# Replacements in a nanobody against a NUDIX domain protein

The target was a NUDIX domain-containing protein from Actinomycetes, or possibly one domain of it.

Target sequence: MPVKHATASVYLFARIGGGWRLGMIEHPRLGGVLVPGGHVEADETPAEAAVRELREETGLTARFLAPPGCALPDGYPHRAVPPPWWTVEIPVRGDNHLAEPHVHVDHHYLAVADHPDRPVGPAEHPLHWVTAEELPGLETPLDVRVLGAELFGRIGALAERRR

Starting nanobody, numbered sequentially rather than by an antibody scheme: EVQLVESGGGVVQPGGSLRLSCAASGFTFDDYAMSWVRQAPGKGPEWVSSILSDGSATLYADSVKGRFTISRDNSKNTLYLQMNSLRPEDTALYYCARDWESYSSGERRVSSQGTLVTVSS

Modelled complex:
């Protein structure tokens, strides 16, 4: 049975110059671009990992959008953990955490940077704000191109929702 | 060594058809998604179509939906693009790419050199 690691990815959008853009970071070893994210560490939820990785990699904070139908009823006594929009299994050939083939259980979050020009700290990686027209031709994985394109079509309506 | 060799480009009148082929070697073809990308003169690359490693799903840019069909034959290590109802705006250098389905292991897209398709009267 393959080893499975919990991971998180953030589809980060910002409105720049009157249009929506997707925030993508340069991968230092690969030269291509990816969405922010990384492994879920001990003692954190995937949502906490998403926030932490976003901050570390881009220097930004963001407003995380809730998927529809995730609200708990009034009176439920425990704090909700923000749910991902999707959870998927991604086969990996090996990485810095385990050299052997294994699986990432990746939790996809959708977020908006309301102030993309106001980082709260240093960024580990260069950040690029990619347009919908640029995305299909970028050196980025197919899953990001597919889901990013879908989200570009929806982000305007989704960002106007409260919570 | 990864090699992708495309063929089938040429000059065609508007409304015509072409079929592009991409022969792959140097890697396990059926482990990878494959894509077609085009680049018109003076423009950046434009993704055209992708197909999953097992052929179970295909994806198309809106500009080509209904006119282009991507396919693969894993037994021949070959990727295809059937282009119908061609328009002058389809004129571009077309190249195939071994794609990466996810960020896993950091495998980057590997692309062919390209074959020119010119659609003009």
């Amino acid at each position: 049975m393959p080893v499975k690691h919990a991971t998180a990815s953030v589809y980060l959008f910002a409105r720049i110059g009157g249009g929506w853009r997707l925030g993508m970071i340069e991968h230092p070893r690969l030269g291509g671009v990816l969405v922010p994210g990384g492994h879920v560490e001990a003692d954190e939820t995937p949502a906490e990992a998403a926030v932490r990785e976003l901050r570390e990699e881009t220097g930004l904070t963001a407003r995380f959008l809730a998927p529809p139908g995730c609200a708990l009823p009034d009176g439920y006594p425990h704090r909700a953990v923000p749910p991902p929009w999707w959870t998927v299994e991604i086969p990996v050939r090996g990485d810095n955490h385990l050299a052997e083939p294994h699986v990432h259980v990746d939790h996809h979050y959708l977020a908006v940077a309301d102030h993309p020009d106001r980082p709260v700290g240093p960024a580990e990686h260069p950040l690029h704000w990619v347009t919908a027209e640029e995305l299909p031709g970028l050196e980025t994985p197919l899953d990001v191109r597919v889901l990013g394109a879908e989200l570009f079509g929806r982000i305007g309506a989704l960002a106007e929702r409260r919570r | 060594e990864v090699q992708l060799v495309e063929s089938g480009g040429g000059v065609v009148q508007p409304g015509g058809s072409l079929r592009l082929s991409c022969a792959a070697s140097g890697f396990t073809f059926d482990d990878y998604a494959m894509s077609w990308v085009r680049q018109a003169p003076g423009k950046g690359p434009e993704w055209v179509s992708s197909i999953l490693s097992d052929g179970s799903a295909t994806l198309y840019a809106d500009s080509v939906k209904g006119r282009f069909t991507i396919s693969r034959d894993n037994s021949k290590n070959t990727l295809y693009l059937q282009m119908n109802s061609l328009r002058p705006e389809d004129t571009a250098l077309y190249y195939c790419a071994r794609d990466w389905e996810s960020y896993s292991s950091g495998e980057r897209r590997v692309s062919s050199q390209g074959t020119l398709v010119t659609v003009s009267s």

All structures, and every verdict on whether a replacement strengthened, weakened or maintained binding, came from computation rather than measurement.

## Mutant 1

E101→R + S102→W gave a far poorer predicted binder than the starting design, which served as the baseline. Binder E101 had made a backbone-to-backbone hydrogen bond with target D143, while S102 only grazed target I90, P91, P141 and D143. The mutant could not be placed reliably, so its contacts were unknown. Tryptophan may have been too large here, but its effect could not be separated from the charge reversal.

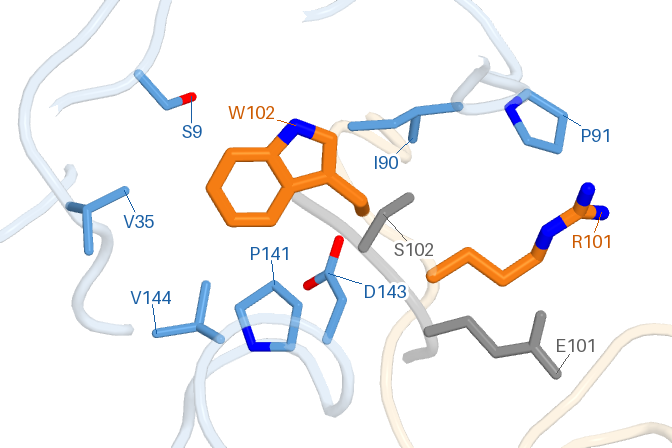
S102→W and E101→R, with old side chains in gray, new ones in orange, and target residues including I90, P141 and D143 in blue. The close-ups each come from a single predicted structure, whose polar contacts are dashed; the text follows the consensus of the predictions, so the two can differ.

## Mutant 2

With Y32→D + W100→V + Y103→F + G106→L, predicted affinity fell sharply. Binder Y32 had rested against target R93, W100 against target L30, T140 and P141, and G106 lightly against target L30. Binder Y103 had touched target L34 and hydrogen-bonded to target H104 and D106. No dependable complex emerged. Losing two aromatic surfaces and the Y103 hydroxyl was a plausible cause.

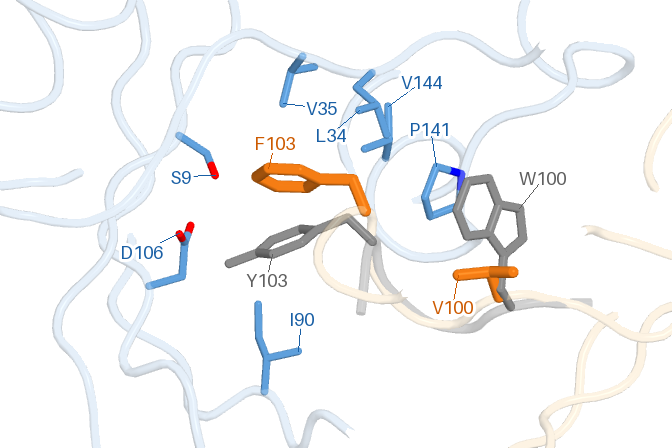
Y103→F and W100→V beside target L34, D106 and P141.

## Mutant 3

D99→Y + G106→Q came out far behind in the prediction, with no trustworthy binding geometry. Binder D99 had formed a salt bridge with target R145, which neutral tyrosine could not reproduce. Replacing the flexible glycine near target L30 may also have strained the binder's loop.

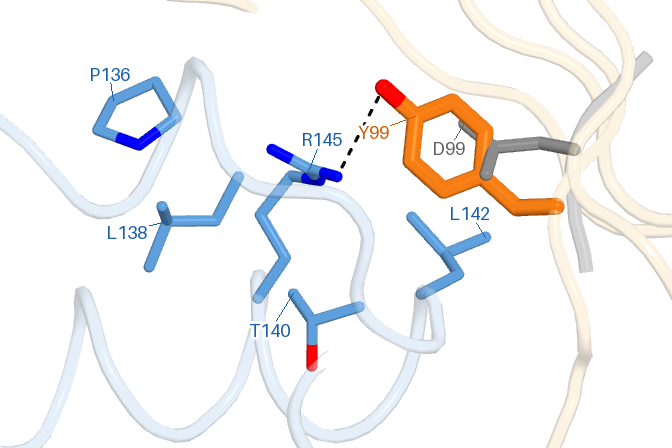
D99→Y near target L142 and R145.

## Mutant 4

S102→V + S105→W was predicted to impair binding. Both binder serines had made only glancing contact, S102 around target I90 and P141, and S105 with target R93. The mutant's placement was uncertain. With so little contact to lose, added bulk or an altered loop shape seemed the likelier explanation.

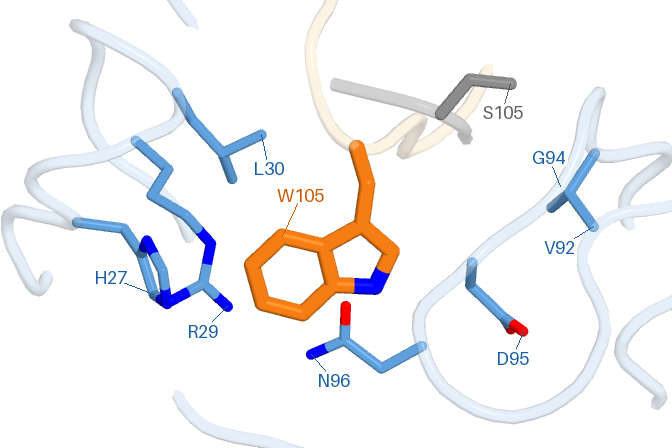
S105→W with target H27, L30, V92 and N96.

## Mutant 5

The modelled interaction became much weaker with S50→H + G106→D, and no reliable arrangement was found. Binder S50 had sat against target L142, where a histidine ring may not have fitted. Aspartate also added charge and restricted the backbone where binder G106 had brushed target L30. Either replacement could have been responsible.

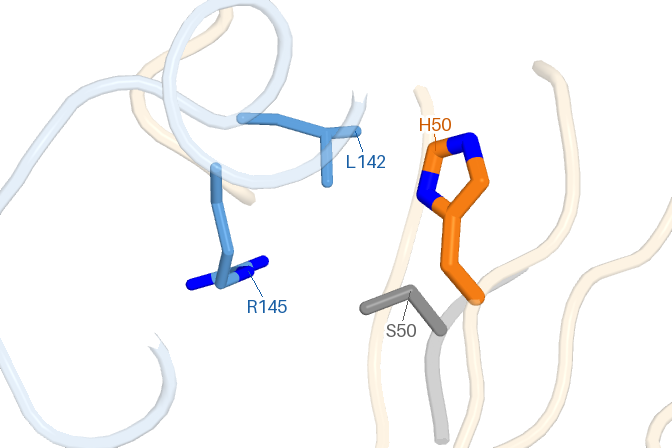
S50→H next to target L142 and R145.

## Mutant 6

W100→F + Y103→R + S104→H + E107→D left predicted affinity about the same and was not carried forward. Binder F100 kept the contact with target P141 and the backbone bond to target L142, but lost target L30 and T140. Binder R103 stayed against target L34, reached target G37, and exchanged tyrosine's hydrogen bonds for one to the backbone of target V35.

Where binder S104 had touched only target V92, histidine added target I90 and a hydrogen bond to the target's own H104. Binder D107 retained the salt bridge to target R93 without the accompanying packing. Gains and losses may have cancelled.

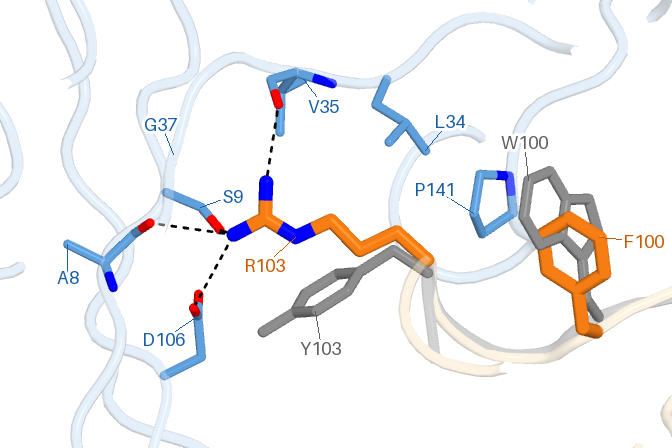
Y103→R and W100→F among target L34, V35, G37 and P141.

## Mutant 7

D99→V + S104→F + G106→V + R108→H was a much poorer predicted binder, with no credible placement. The replacements removed the binder's charges from two salt bridges, D99 to target R145 and R108 to target E139. Binder R108 had also lain against target L30 and G31 and hydrogen-bonded to the L30 backbone. The lost charge pairs probably mattered, although extra bulk at binder positions 104 and 106 could have contributed.

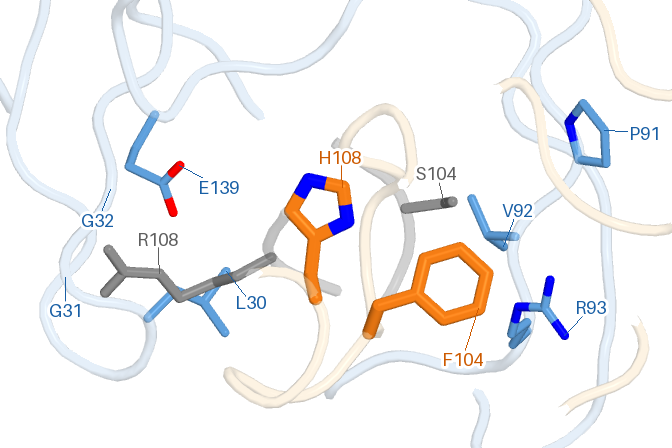
S104→F and R108→H, laid onto the earlier design's pose, with target L30, G31, V92 and E139.

## Mutant 8

Predicted affinity fell with S102→Y + S104→M. Binder S104 had contacted target V92, and S102 had skimmed the neighboring target I90 and P91. The new contacts could not be established. As in mutants 1 and 4, a larger residue at binder position 102 accompanied a loss, suggesting limited room, though that position was never changed alone.

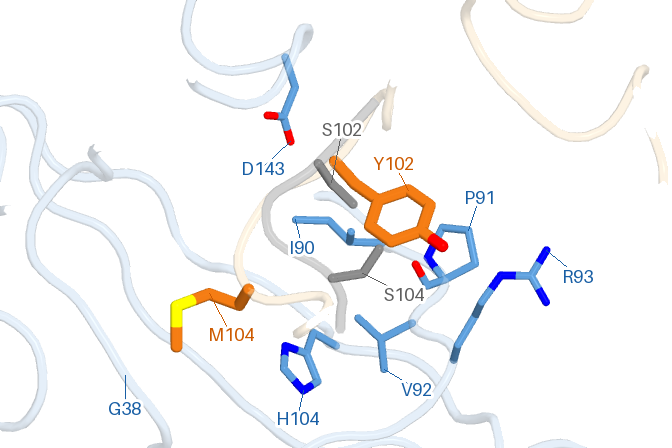
S102→Y and S104→M near target I90, P91, V92 and D143.

## Mutant 9

D99→E + S104→H came out ahead in the prediction and became the baseline. Binder E99 preserved the salt bridge to target R145, and its longer side chain also touched target L142. Binder H104 traded serine's contact with target V92 for target T7, I90 and H104, hydrogen-bonding to the last.

Elsewhere, binder W100 gained target E139, while binder Y32, L59 and R108 lost their packing against target R93, L142 and L30, respectively. Histidine's polar ring seemed suited to a partly hydrophobic, partly polar patch, but neither replacement could be credited alone.

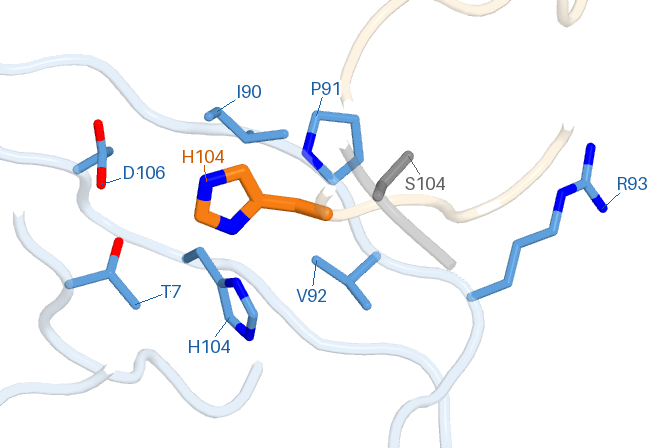
S104→H with target T7, I90, V92 and H104.

## Mutant 10

W100→L made little difference to predicted binding, and the baseline kept tryptophan. Leucine gave up the contacts with target E139, T140 and P141 but preserved the backbone hydrogen bond to target L142. Binder H104 meanwhile shifted from target T7 to V92. In this background, the large ring appeared dispensable.

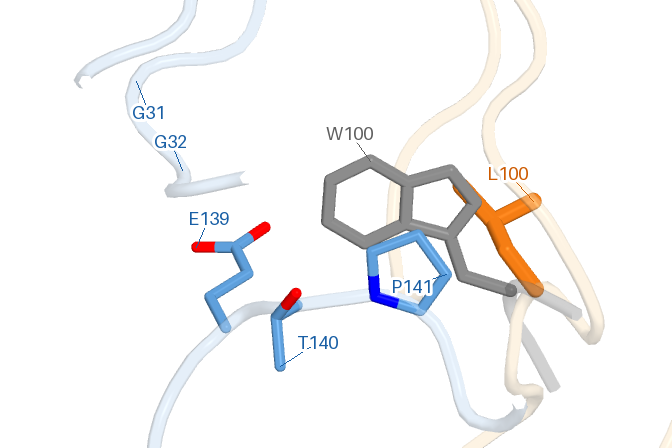
W100→L beside target E139, T140 and P141.

## Mutant 11

Y103→R was predicted to improve binding and entered the baseline. Binder Y103 had by now been lying against target L30, L34 and P141, without its original hydrogen bonds. Arginine kept target L34 and hydrogen-bonded to the backbone of target V35. Binder W100 also gained target L34, while binder S102 lost a hydrogen bond to target D143.

Arginine probably suited this site because its long aliphatic stem could rest on leucine while its tip reached a backbone carbonyl.

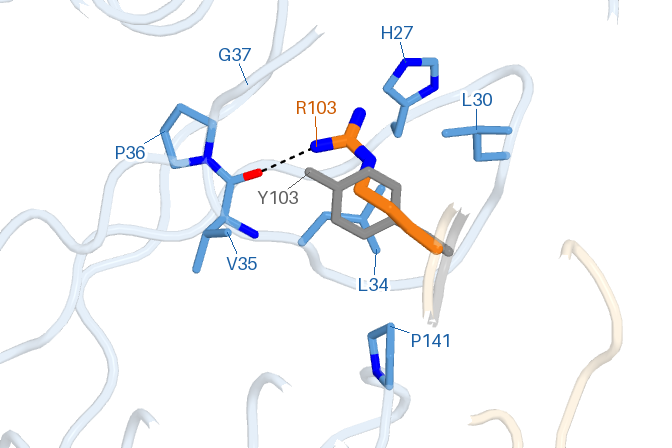
Y103→R with target L30, L34, V35 and P141.

## Mutant 12

The modelled interaction was about as strong after S105→L, so the baseline stood. Serine had made no lasting contact, whereas leucine lay against target I90 and V92, and binder S102 regained its hydrogen bond to target D143. The contacts did not explain why these additions brought no benefit.

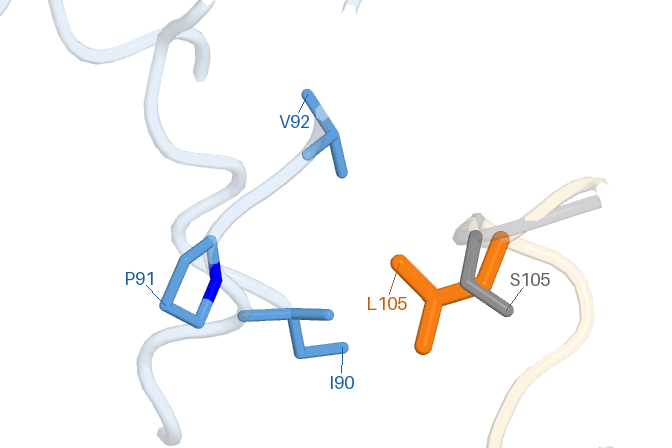
S105→L near target I90, P91 and V92.

## Mutant 13

W100→L + E107→G lowered predicted affinity steeply. Binder L100 kept the backbone bond to target L142 but lost tryptophan's contacts with target L34, E139, T140 and P141. Binder position 107 went from grazing target R93 to grazing target L30, and binder R108 lost its hydrogen bond to that leucine's backbone.

Since W100→L had been tolerated in mutant 10, glycine may have loosened the loop. Alternatively, tryptophan may have mattered more once binder Y103 had become arginine.

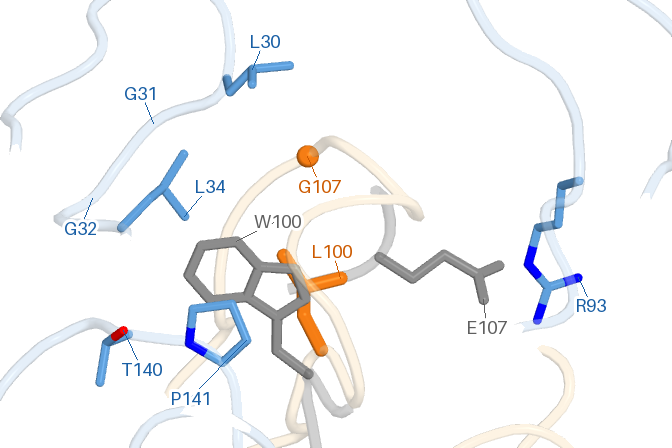
W100→L and E107→G with target L30, L34, R93 and P141.

## Mutant 14

E99→R + W100→S + R103→S + E107→I finished far behind in the prediction and could not be positioned with confidence. Arginine put a positive charge where binder E99 had paired with target R145. The serines were probably too short to replace the broad packing of binder W100 or the reach of binder R103 to target V35. Binder E107 had had only a faint contact with target R93 to lose.

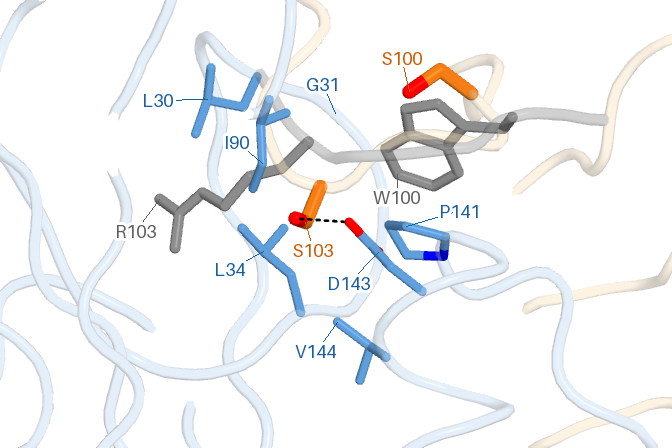
R103→S and W100→S near target L30, L34 and P141.

## Mutant 15

D54→N + E99→D + S105→L + E107→D produced a better predicted binder, and all four replacements passed into the baseline. The restored binder D99 kept the salt bridge to target R145 but gave up target L142. Binder L105 leaned on target R93, D107 brushed target L30, and position 54 made no persistent contact before or after.

Elsewhere, binder A33 gained target L142, and binder W47 gained target P136 and G137. Binder H104 lost target T7 and I90, and binder R108 lost its hydrogen bond to target L30. The nanobody may have settled more favorably against target residues 136–142, but no single replacement accounted for the gain.

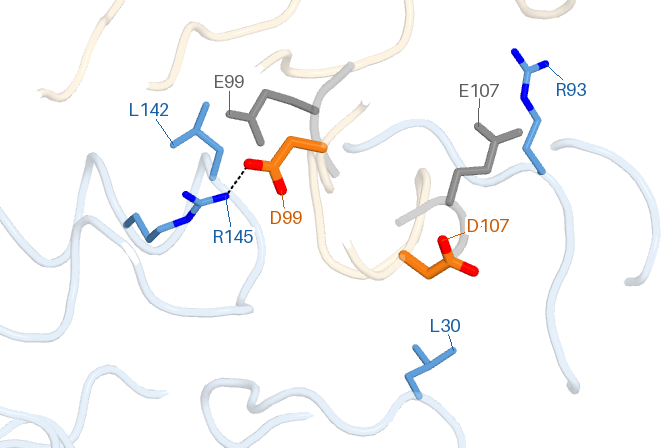
E99→D and E107→D with target L30, R93, L142 and R145.

## Mutant 16

L52→V + W100→F weakened the modelled interaction. Binder V52 still touched target L142 but no longer reached target V146. Binder F100 kept target P141 and the backbone bond to target L142, losing target L30, L34, E139 and T140. Binder A57 and H104 also lost target V146 and H104, respectively, although binder D107 gained a salt bridge to target R93. Together, the smaller side chains apparently covered too little surface.

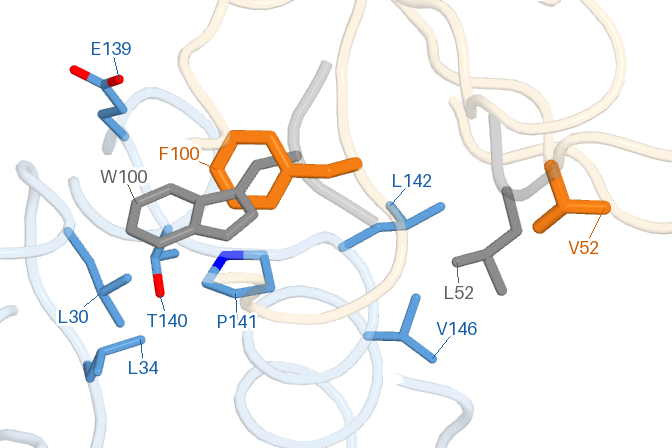
W100→F and L52→V among target L34, P141, L142 and V146.

## Mutant 17

S50→E was predicted to impair binding severely, leaving no dependable model of the complex. Binder S50 had touched target L142 and hydrogen-bonded to target R145. Although glutamate could in principle pair with arginine, it was probably too large, or too costly to bury beside leucine. A size limit would also fit the result with histidine in mutant 5.

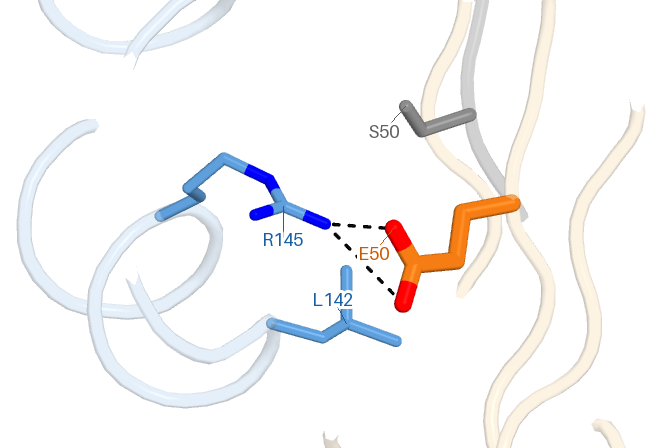
S50→E beside target L142 and R145.

## The resulting design

Mutant 15 was the best design overall, differing from the start by D54→N + Y103→R + S104→H + S105→L + E107→D. It was a far better predicted binder than the starting nanobody, although confidence in its modelled interface was only moderate.

Final sequence: EVQLVESGGGVVQPGGSLRLSCAASGFTFDDYAMSWVRQAPGKGPEWVSSILSNGSATLYADSVKGRFTISRDNSKNTLYLQMNSLRPEDTALYYCARDWESRHLGDRRVSSQGTLVTVSS

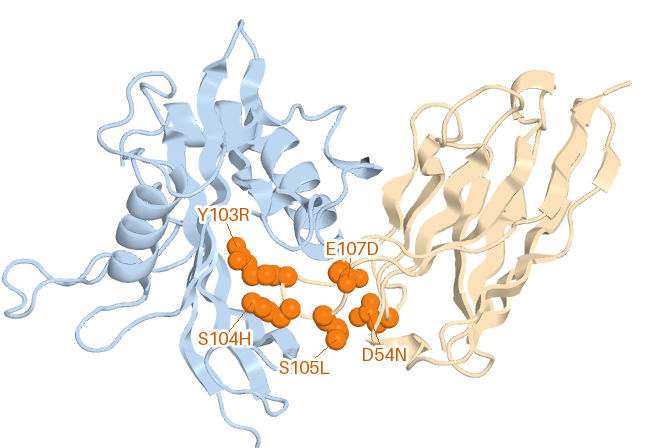
The whole final complex, with the target in pale blue, the binder in pale orange and side chains that differ from the start as orange spheres.

## What the predictions favored

The predictions favored hydrophobic cover over target P136, L142 and V146, supplied by binder A33, W47, L52, A57 and L59. Alongside it, binder positions 100 and 101 formed backbone hydrogen bonds with target L142 and D143. Tryptophan gave the broadest packing at binder position 100. Leucine and phenylalanine were tolerated there in earlier backgrounds but accompanied losses in later ones.

The favored charge pattern placed an acid, either aspartate or glutamate, at binder position 99 opposite target R145, and binder R108 and R109 opposite target E139. Arginine at binder position 103, reaching the backbone of target V35, was the only replacement that raised predicted affinity alone. Histidine at binder position 104, bonded to target H104, was supported only in combination, as were binder N54, L105 and D107.

The clearest thing to avoid was glutamate in place of the binder's small S50. Predicted binding also fell in every mutant that enlarged binder S102, replaced G106 or removed the acid at position 99, though each of those carried other replacements. Overall, the predictions favored a binder that stayed small at 50, 102 and 106, kept an acid at 99, and presented tryptophan at 100, arginine at 103 and histidine at 104.